# A nanobody against bacterial undecaprenyl-diphosphate synthase

This site on ditrans,polycis-undecaprenyl-diphosphate synthase posed a problem of mixed chemistry. Flexible loops, hydrophobic side chains and charges of both signs lay close together, so a binder had to cover nonpolar surface without stranding the polar groups beside it. The bacterial enzyme makes the precursor of a lipid carrier used in cell wall synthesis.

Target sequence: MSDFLVVPHHIAIVMDGNGRWATRRFLPRLAGHKQGVDSLRRCARACVQRGVSVLTVFAFSSENWNRPADEVSGLMELLAMALAREVPQLKKDGVRLYFVGERTGLSPKVREGLAKAEEATAENTRLVLNVCFNYGGRWDIAQAAASLSARGEAITESSLHGAMGMAHVPDPDLVIRTGGEMRISNFLLWQAAYSEFFFSDRLWPDFDESALDEAIAAFGGRERRFGKTSEQILSAHPHPMPG

Starting nanobody (VHH), 126 residues: QVQLVESGGGLVQAGGSLRLSCAASGNISKFNAMGWYRQTPGSQRELVATIKRLFGKFAGNTNYVDSVKGRFTISGDNAKNTVYLQMSSLKPEDTAVYYCNLILYGGGPRRRKNYWGQGTQVTVSS

Here is the predicted structure of the unmutated complex.
């Protein structure tokens, strides 16, 4: 890959459109969610193949935006269980799973299933897949601050960053949202501070390798423009190597 | 601050082999990519090979420029924070200064940090 320096290291995706995908096809909504899990598995494999090292996903449904939080949480549990059935293939593909979000509202069975999936993939190094489950950006900031306060630690930009739910990986380079909306919807409010954004009209089940390549190409074009001065910046030593 | 020290360059006859080493020291994150670039006089620097490091471990995510595929192998030693470029079946066209590179990932696309070594000369005689 001759231009690997312009490939995102960390891609984060708001996965929207599963319900609409099914509704437009006169299928049950569960079919859309099943197709969405298959799309996630294919997307993770595509990320490995392209040299992306971290993929973070957030299951969101704009048609359910006004629903009570417990109904949205139940849908997230169903999606997490569906993903858990994909663990053997993800492990074979070299994918390391992390579940990021509030776990105390989940059943003990779901919590144990998530922990087992993380343990089963913990030695994998080809891709880190973060699944934001029962997650909100505002919640993440609040829990990070509360955690530091409870430990008697000073709250600074650095300490807060280290207490966030995704401190185990660098912040995303590229944030993608599928499903036609152009907003963050309480996703990675802290972590996306310097991310490039790409908005796709494709519904999540239709987000294939071609759509991913379009987003990566757009990111690469932006990075090349900003990277024109990188040689000057990288030459901080008195005897610059690239020149 | 990160420092990179290359070694292993030198003069070799065509068809021969060399192994380059690049030791990294300093404040290295758990997420980085290391690699080799090469440059001949009057030309721009060319990517040769890269390897990524995830959670402090060199991953199997390696990439090569087409002209060295099958002849060069990049690998890493986690304990020494060192990458190697095993060069085989060397050709006069491989003659260049080889530079080690390290990229630290963090905080978005414009917050990547690149570090370069001093370079090591590889000369392949016919």
């Amino acid at each position: 890959m001759s231009d690997f320096l312009v490939v995102p290291h960390h891609i984060a995706i708001v996965m929207d459109g599963n319900g609409r995908w099914a509704t437009r096809r006169f299928l049950p909504r569960l079919a859309g969610h099943k197709q969405g899990v298959d799309s996630l598995r294919r997307c993770a494999r595509a990320c490995v193949q392209r040299g992306v090292s971290v993929l973070t996903v957030f299951a969101f449904s704009s048609e359910n935006w006004n629903r009570p939080a417990d109904e949205v949480s139940g849908l997230m549990e169903l999606l997490a269980m569906a993903l858990a059935r994909e663990v053997p293939q993800l492990k074979k593909d070299g994918v390391r799973l992390y579940f990021v979000g509030e776990r105390t509202g989940l059943s003990p069975k779901v919590r144990e299933g998530l922990a087992k999936a993380e343990e089963a993939t913990a030695e994998n190094t080809r891709l880190v897949l973060n699944v934001c489950f029962n997650y909100g950006g505002r919640w993440d900031i609040a829990q990070a601050a509360a955690s530091l306060s409870a430990r008697g630690e000073a709250i600074t930009e650095s300490s807060l960053h280290g207490a966030m739910g995704m401190a185990h990986v660098p912040d995303p380079d590229l944030v993608i949202r599928t499903g036609g909306e152009m907003r963050i919807s309480n996703f990675l409010l802290w972590q996306a501070a310097y991310s490039e954004f790409f908005f796709s009209d494709r519904l999540w089940p239709d987000f294939d390798e071609s759509a991913l390549d379009e987003a990566i190409a757009a990111f690469g074009g932006r990075e090349r423009r900003f990277g024109k001065t990188s040689e000057q910046i990288l030459s901080a030593h008195p005897h610059p190597m690239p020149g | 601050q990160v420092q990179l020290v290359e070694s292993g360059g030198g003069l070799v006859q065509a068809g021969g082999s060399l192994r380059l080493s690049c030791a990294a020291s300093g404040n290295i994150s758990k997420f980085n990519a290391m690699g080799w670039y090469r440059q001949t006089p009057g030309s721009q620097r060319e990517l040769v090979a890269t390897i990524k490091r995830l959670f402090g471990k060199f991953a199997g995510n390696t990439n090569y420029v087409d002209s060295v595929k099958g002849r060069f192998t990049i690998s890493g030693d986690n304990a020494k924070n060192t990458v190697y470029l095993q060069m085989s079946s060397l050709k006069p066209e491989d003659t260049a200064v080889y530079y080690c590179n390290l990229i630290l990932y963090g905080g978005g696309p414009r917050r990547r940090k690149n570090y370069w070594g001093q370079g090591t000369q590889v000369t392949v005689s016919s």

All structures and binding effects described here came from computational prediction, and none from experiment. Residues are numbered sequentially along each chain, without an antibody numbering scheme. Each design was made from the best one so far, called the parent sequence.

## CDR2 and the target's N-terminal loop

Computed for K52R, R53E, L54I and F55L together: much tighter binding than the starting nanobody. In CDR2, Lys52 had hydrogen-bonded to the target's Gly51 backbone and Ser53. In a shifted pose, Arg52 instead bonded to the backbone of target Phe4, Val7 and Pro8, a role suited to the several donors of a guanidinium group. Glu53 gained a hydrogen bond to target His9, where Arg53 had made no lasting contact.

Ile54 extended its predecessor's packing on target Thr125 to Ser53, Leu127 and Val128. Leu55 kept the patch that Phe55 had covered, formed by target Arg96, Tyr98, Val128 and His168. No replacement could be credited alone, and all four passed into the new parent sequence.

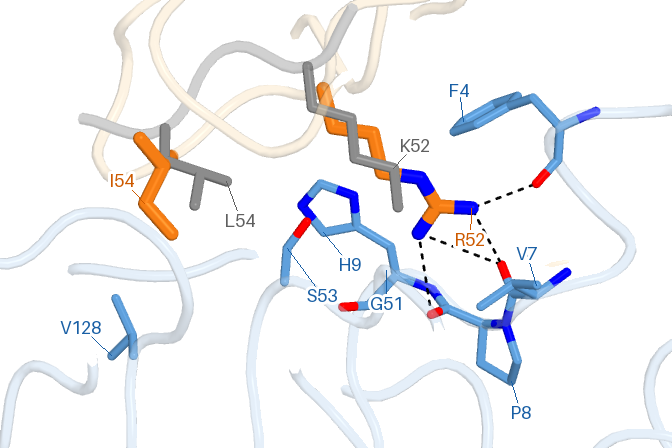
K52R and L54I near target Phe4, Val7, Pro8, His9, Ser53 and Val128, with old side chains in gray, new ones in orange and target residues in blue. In every panel, a dashed line is a polar contact in that particular model; the discussion ignores those that don't recur across predictions.

The R52A and G108I variant showed greatly reduced predicted binding. Alanine could not supply Arg52's hydrogen bonds, and the nanobody docked differently, with Ala52 against target Pro28, Leu30 and Ala31. In CDR3, Gly108 had grazed target Asp173 and Tyr194, whereas Ile108 grazed Arg42. Losing the arginine was a plausible cause, though the added bulk at 108 may have contributed. The parent sequence was kept.

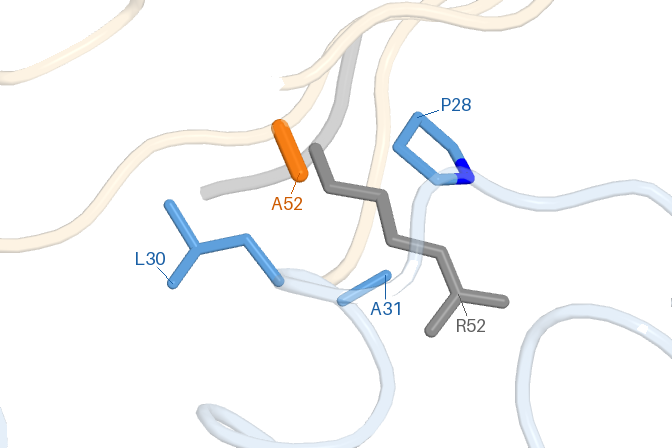
R52A with target Pro28, Leu30 and Ala31, the earlier binder superimposed on the new pose.

## CDR3 and the surface around target His9 and Pro170

Y105F on the binder: predicted binding down against the parent sequence. Tyr105 had packed on target Pro170 and Asp171 and hydrogen-bonded to the latter's backbone and side chain. Phe105, lacking the hydroxyl, packed on target His9 instead. The pose moved, and binder Glu53 lost its bond to His9. The hydroxyl seemed useful in this arrangement, and tyrosine stayed.

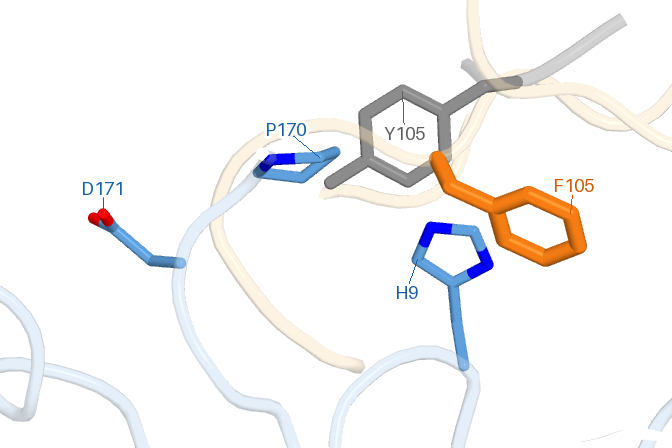
Y105F beside target His9, Pro170 and Asp171.

Y105H with P109R, compared with the parent sequence, was predicted to reduce affinity sharply. His105 kept target Pro170 but lost Asp171. Pro109 had rested on target Asp173, Tyr194 and Phe219, while Arg109 lay against Phe226. Binder Arg110 also lost its salt bridge to target Glu196. Removing the rigid proline may have unsettled CDR3, although the effects were not separated. Neither replacement was retained.

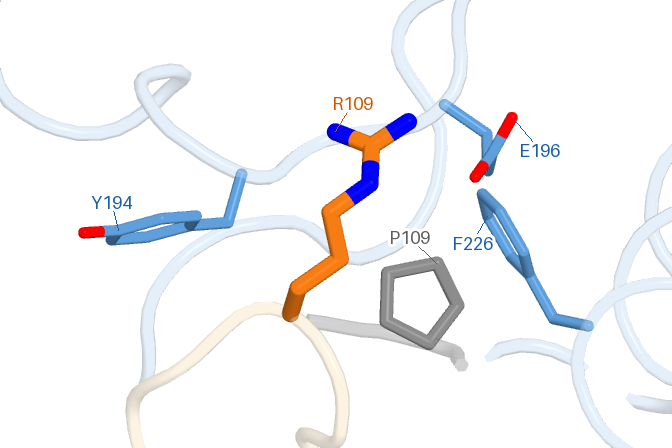
P109R with target Tyr194, Glu196 and Phe226, the earlier binder overlaid on the new pose.

Computed for E53D with R111P: much weaker binding. Asp53 kept glutamate's charge but, being one methylene shorter, only brushed target His9 and made no hydrogen bond. Pro111 gave up Arg111's packing on target Tyr194 and would also have constrained the CDR3 backbone. Either change could have driven the result, and both were dropped.

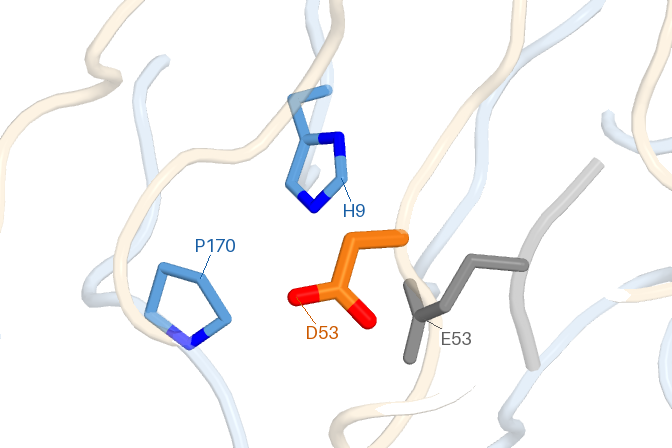
E53D near target His9 and Pro170.

## CDR1 and the neighboring loops

The variant carrying A33K, I103E, Y105L and P109F showed reduced predicted binding. Binder Ala33 and Ile103 had both packed on target Phe4, and their charged successors found no stable partner, consistent with a poor match to an aromatic surface. Leu105 packed on target His9 and Pro170 but could not hydrogen-bond through its side chain. Phe109 left proline's seat and merely skimmed target Glu196. The parent sequence stood.

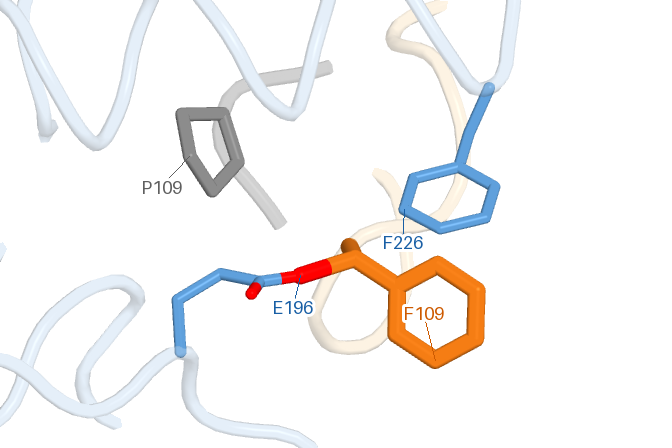
P109F with target Glu196 and Phe226, the earlier binder placed on the new pose.

N32R, R52P, I54V and Y105F on the binder: predicted binding far down against the parent sequence. Arg32 lost Asn32's light touch on target Phe4, His9 and Pro170. Pro52, with no donor to offer, gave up the arginine's backbone bonds and only grazed target Ser53. Val54 made fainter contacts than Ile54, and Phe105 sat on target His9 and Pro170 without reaching Asp171. The loss of Arg52 was again a likely contributor, and the set was discarded.

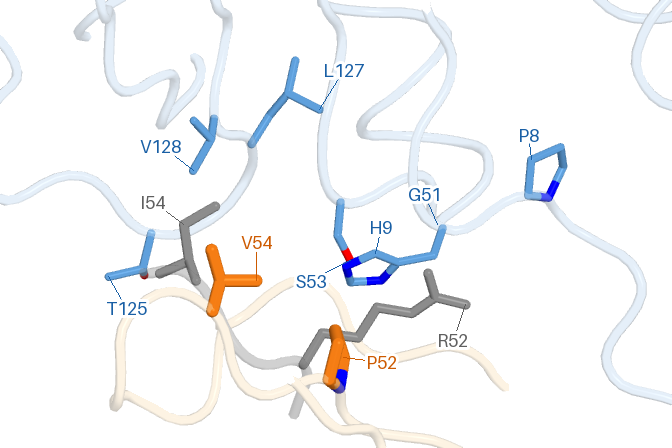
R52P and I54V among target Pro8, His9, Gly51, Ser53, Thr125, Leu127 and Val128.

The combination of A33W, I54Y, I103F and Y105M, compared with the parent sequence, was predicted to lower affinity greatly. No reliable pose emerged, so the new contacts could not be read. Larger aromatics at 33 and 103, which had faced target Phe4, and at 54, which had faced Thr125 and its neighbors, may have crowded the interface. Methionine also lacked Tyr105's hydroxyl. None was carried forward.

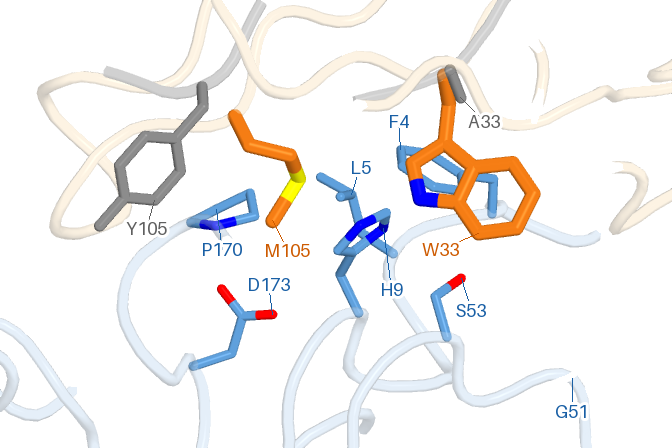
Y105M and A33W modelled onto the parent's pose, near target Phe4, Leu5, His9, Pro170 and Asp173.

Computed for N32D: tighter binding. Asn32 had only brushed target Phe4, His9 and Pro170, whereas the similarly sized Asp32 packed against His9. A carboxylate may suit the environment of that imidazole, although no salt bridge was seen. As the pose adjusted, the backbone of binder Glu53 gained hydrogen bonds to target His9 and Ser53, and Ile54 exchanged target Thr125 and Val128 for Arg126. This design became the parent sequence.

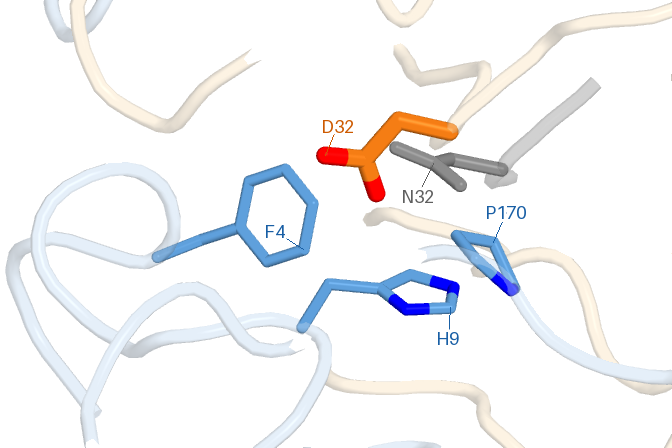
N32D beside target Phe4, His9 and Pro170.

## Contacts along CDR3 and CDR2

The G108I and K113Y variant showed reduced predicted binding. Ile108 touched target Tyr194 as lightly as glycine had, while Tyr113 packed on target Phe226, where Lys113 had had no steady partner. However, the pose shifted, and binder Gly60 and Asn61 lost hydrogen bonds to the backbone of target Thr125 and Gly51, respectively. The new aromatic contact apparently did not offset that rearrangement, and the pair was set aside.

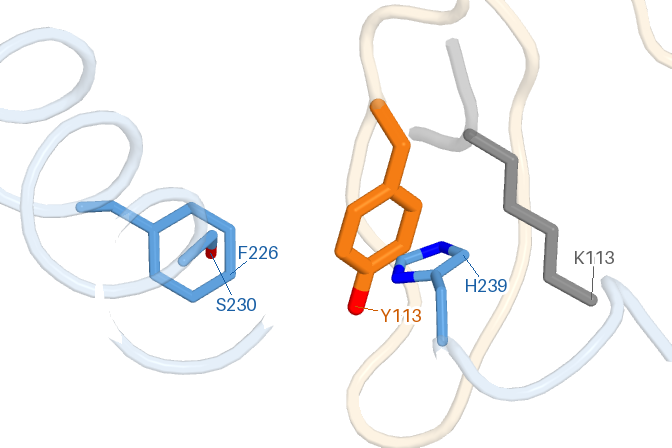
K113Y with target Phe226, Ser230 and His239.

I54V and Y105F on the binder: predicted binding up against the parent sequence. The smaller Val54 kept target Ser53 and released Arg126. Phe105 added target His9 to the packing on Pro170, and binder Asn61 regained a hydrogen bond to the backbone of target Val52.

Y105F alone had been unfavorable earlier, but in the Asp32 parent, Tyr105 no longer bonded to target Asp171. Removing its hydroxyl therefore probably cost less, though the gain could not be assigned to either replacement. Both entered the parent sequence.

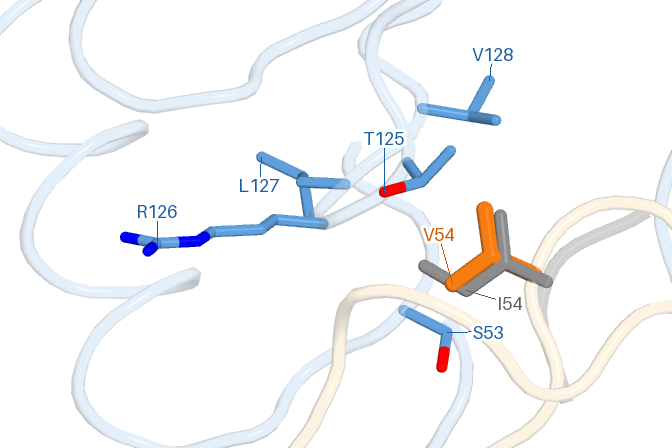
I54V near target Ser53, Thr125, Arg126, Leu127 and Val128.

D32W with R110K, compared with the parent sequence, was predicted to weaken affinity markedly. Trp32 lost the contact with target His9. Arg110 had formed a salt bridge with target Glu196, bonded to the Phe219 backbone and packed on Arg222 and Glu223. Lys110 held none of these, suggesting that charge alone might not substitute for guanidinium geometry, although Trp32 could also have displaced the binder. Arg52 lost its bonds to target Val7 and Pro8 as well. Neither replacement was kept.

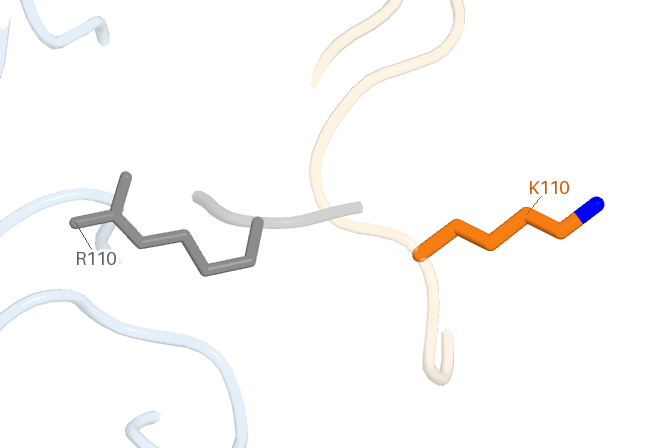
R110K with the earlier binder overlaid on the new pose, where no target residue lay close enough to draw.

Computed for R52Y, N101F, I103L and P109V: far weaker binding, with no dependable pose. Tyrosine could hardly have reproduced Arg52's bonds to the backbone of target Val7, Pro8 and Gly51. The other replacements altered Ile103, which had packed on target Leu5, the well-seated Pro109, and Asn101, which had had no regular contact. Their separate effects were unknown, and the parent sequence remained.

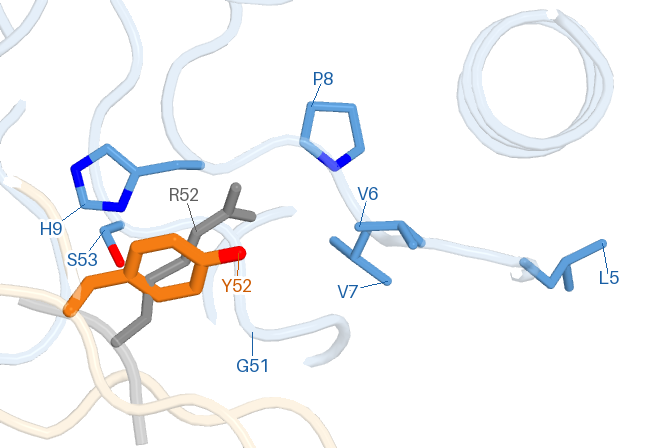
R52Y near target Leu5, Val7, Pro8, His9, Gly51 and Ser53.

The R52N, L55I, F105H and R112G variant showed greatly reduced predicted binding, again without a trustworthy pose. Asparagine offered less reach than Arg52, and glycine removed the side chain that had formed a salt bridge with target Asp173. Ile55 changed the branching at the target's Tyr98 patch, while His105 put a more polar ring where phenylalanine had met His9 and Pro170. Any of these could have mattered, and all were rejected.

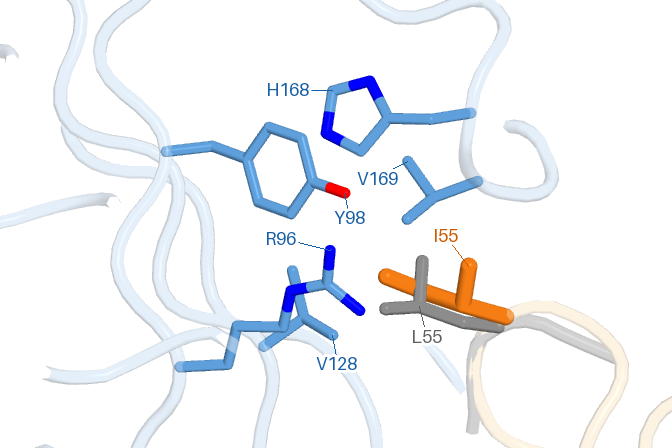
L55I with target Arg96, Tyr98, Val128, His168 and Val169.

## The assembled interface

The best design carried N32D, K52R, R53E, L54V, F55L and Y105F relative to the start. It was predicted to bind far better than the starting nanobody, with a confidently modelled interface.

Final sequence: QVQLVESGGGLVQAGGSLRLSCAASGNISKFDAMGWYRQTPGSQRELVATIREVLGKFAGNTNYVDSVKGRFTISGDNAKNTVYLQMSSLKPEDTAVYYCNLILFGGGPRRRKNYWGQGTQVTVSS

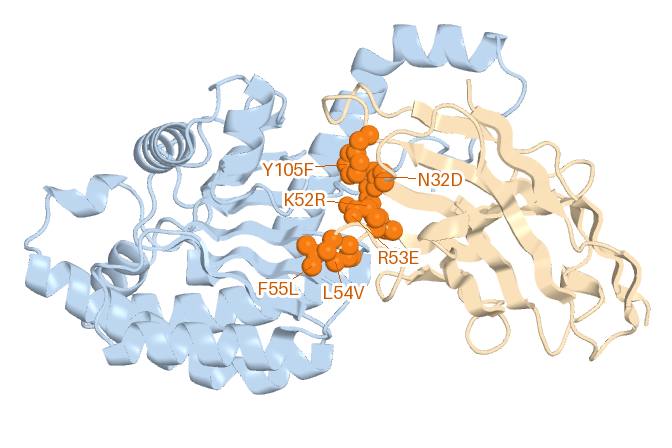
The final complex, with the target in pale blue, the binder in pale orange and side chains differing from the start as orange spheres.

## What the predictions favored

The predictions favored a binder that surrounded target His9, with aspartate at 32, glutamate at 53 and arginine at 52 bonding to the nearby backbone. An aromatic ring at 105 covered target Pro170: tyrosine was preferred while it reached Asp171, and phenylalanine served alongside Asp32 and Val54. Aliphatic residues suited 54, 55 and 103, facing target Ser53, the Tyr98 patch and Leu5, respectively. In CDR3, Pro109 supplied compact packing, while Arg110 and Arg112 paired with target Glu196 and Asp173.

Every design that replaced Arg52 fared much worse, though each carried other replacements too. With the same caveat, the predictions argued against replacing Pro109 or Arg110, shortening Glu53, adding charge at 33 or 103, and placing bulky residues at 32, 33 or 108.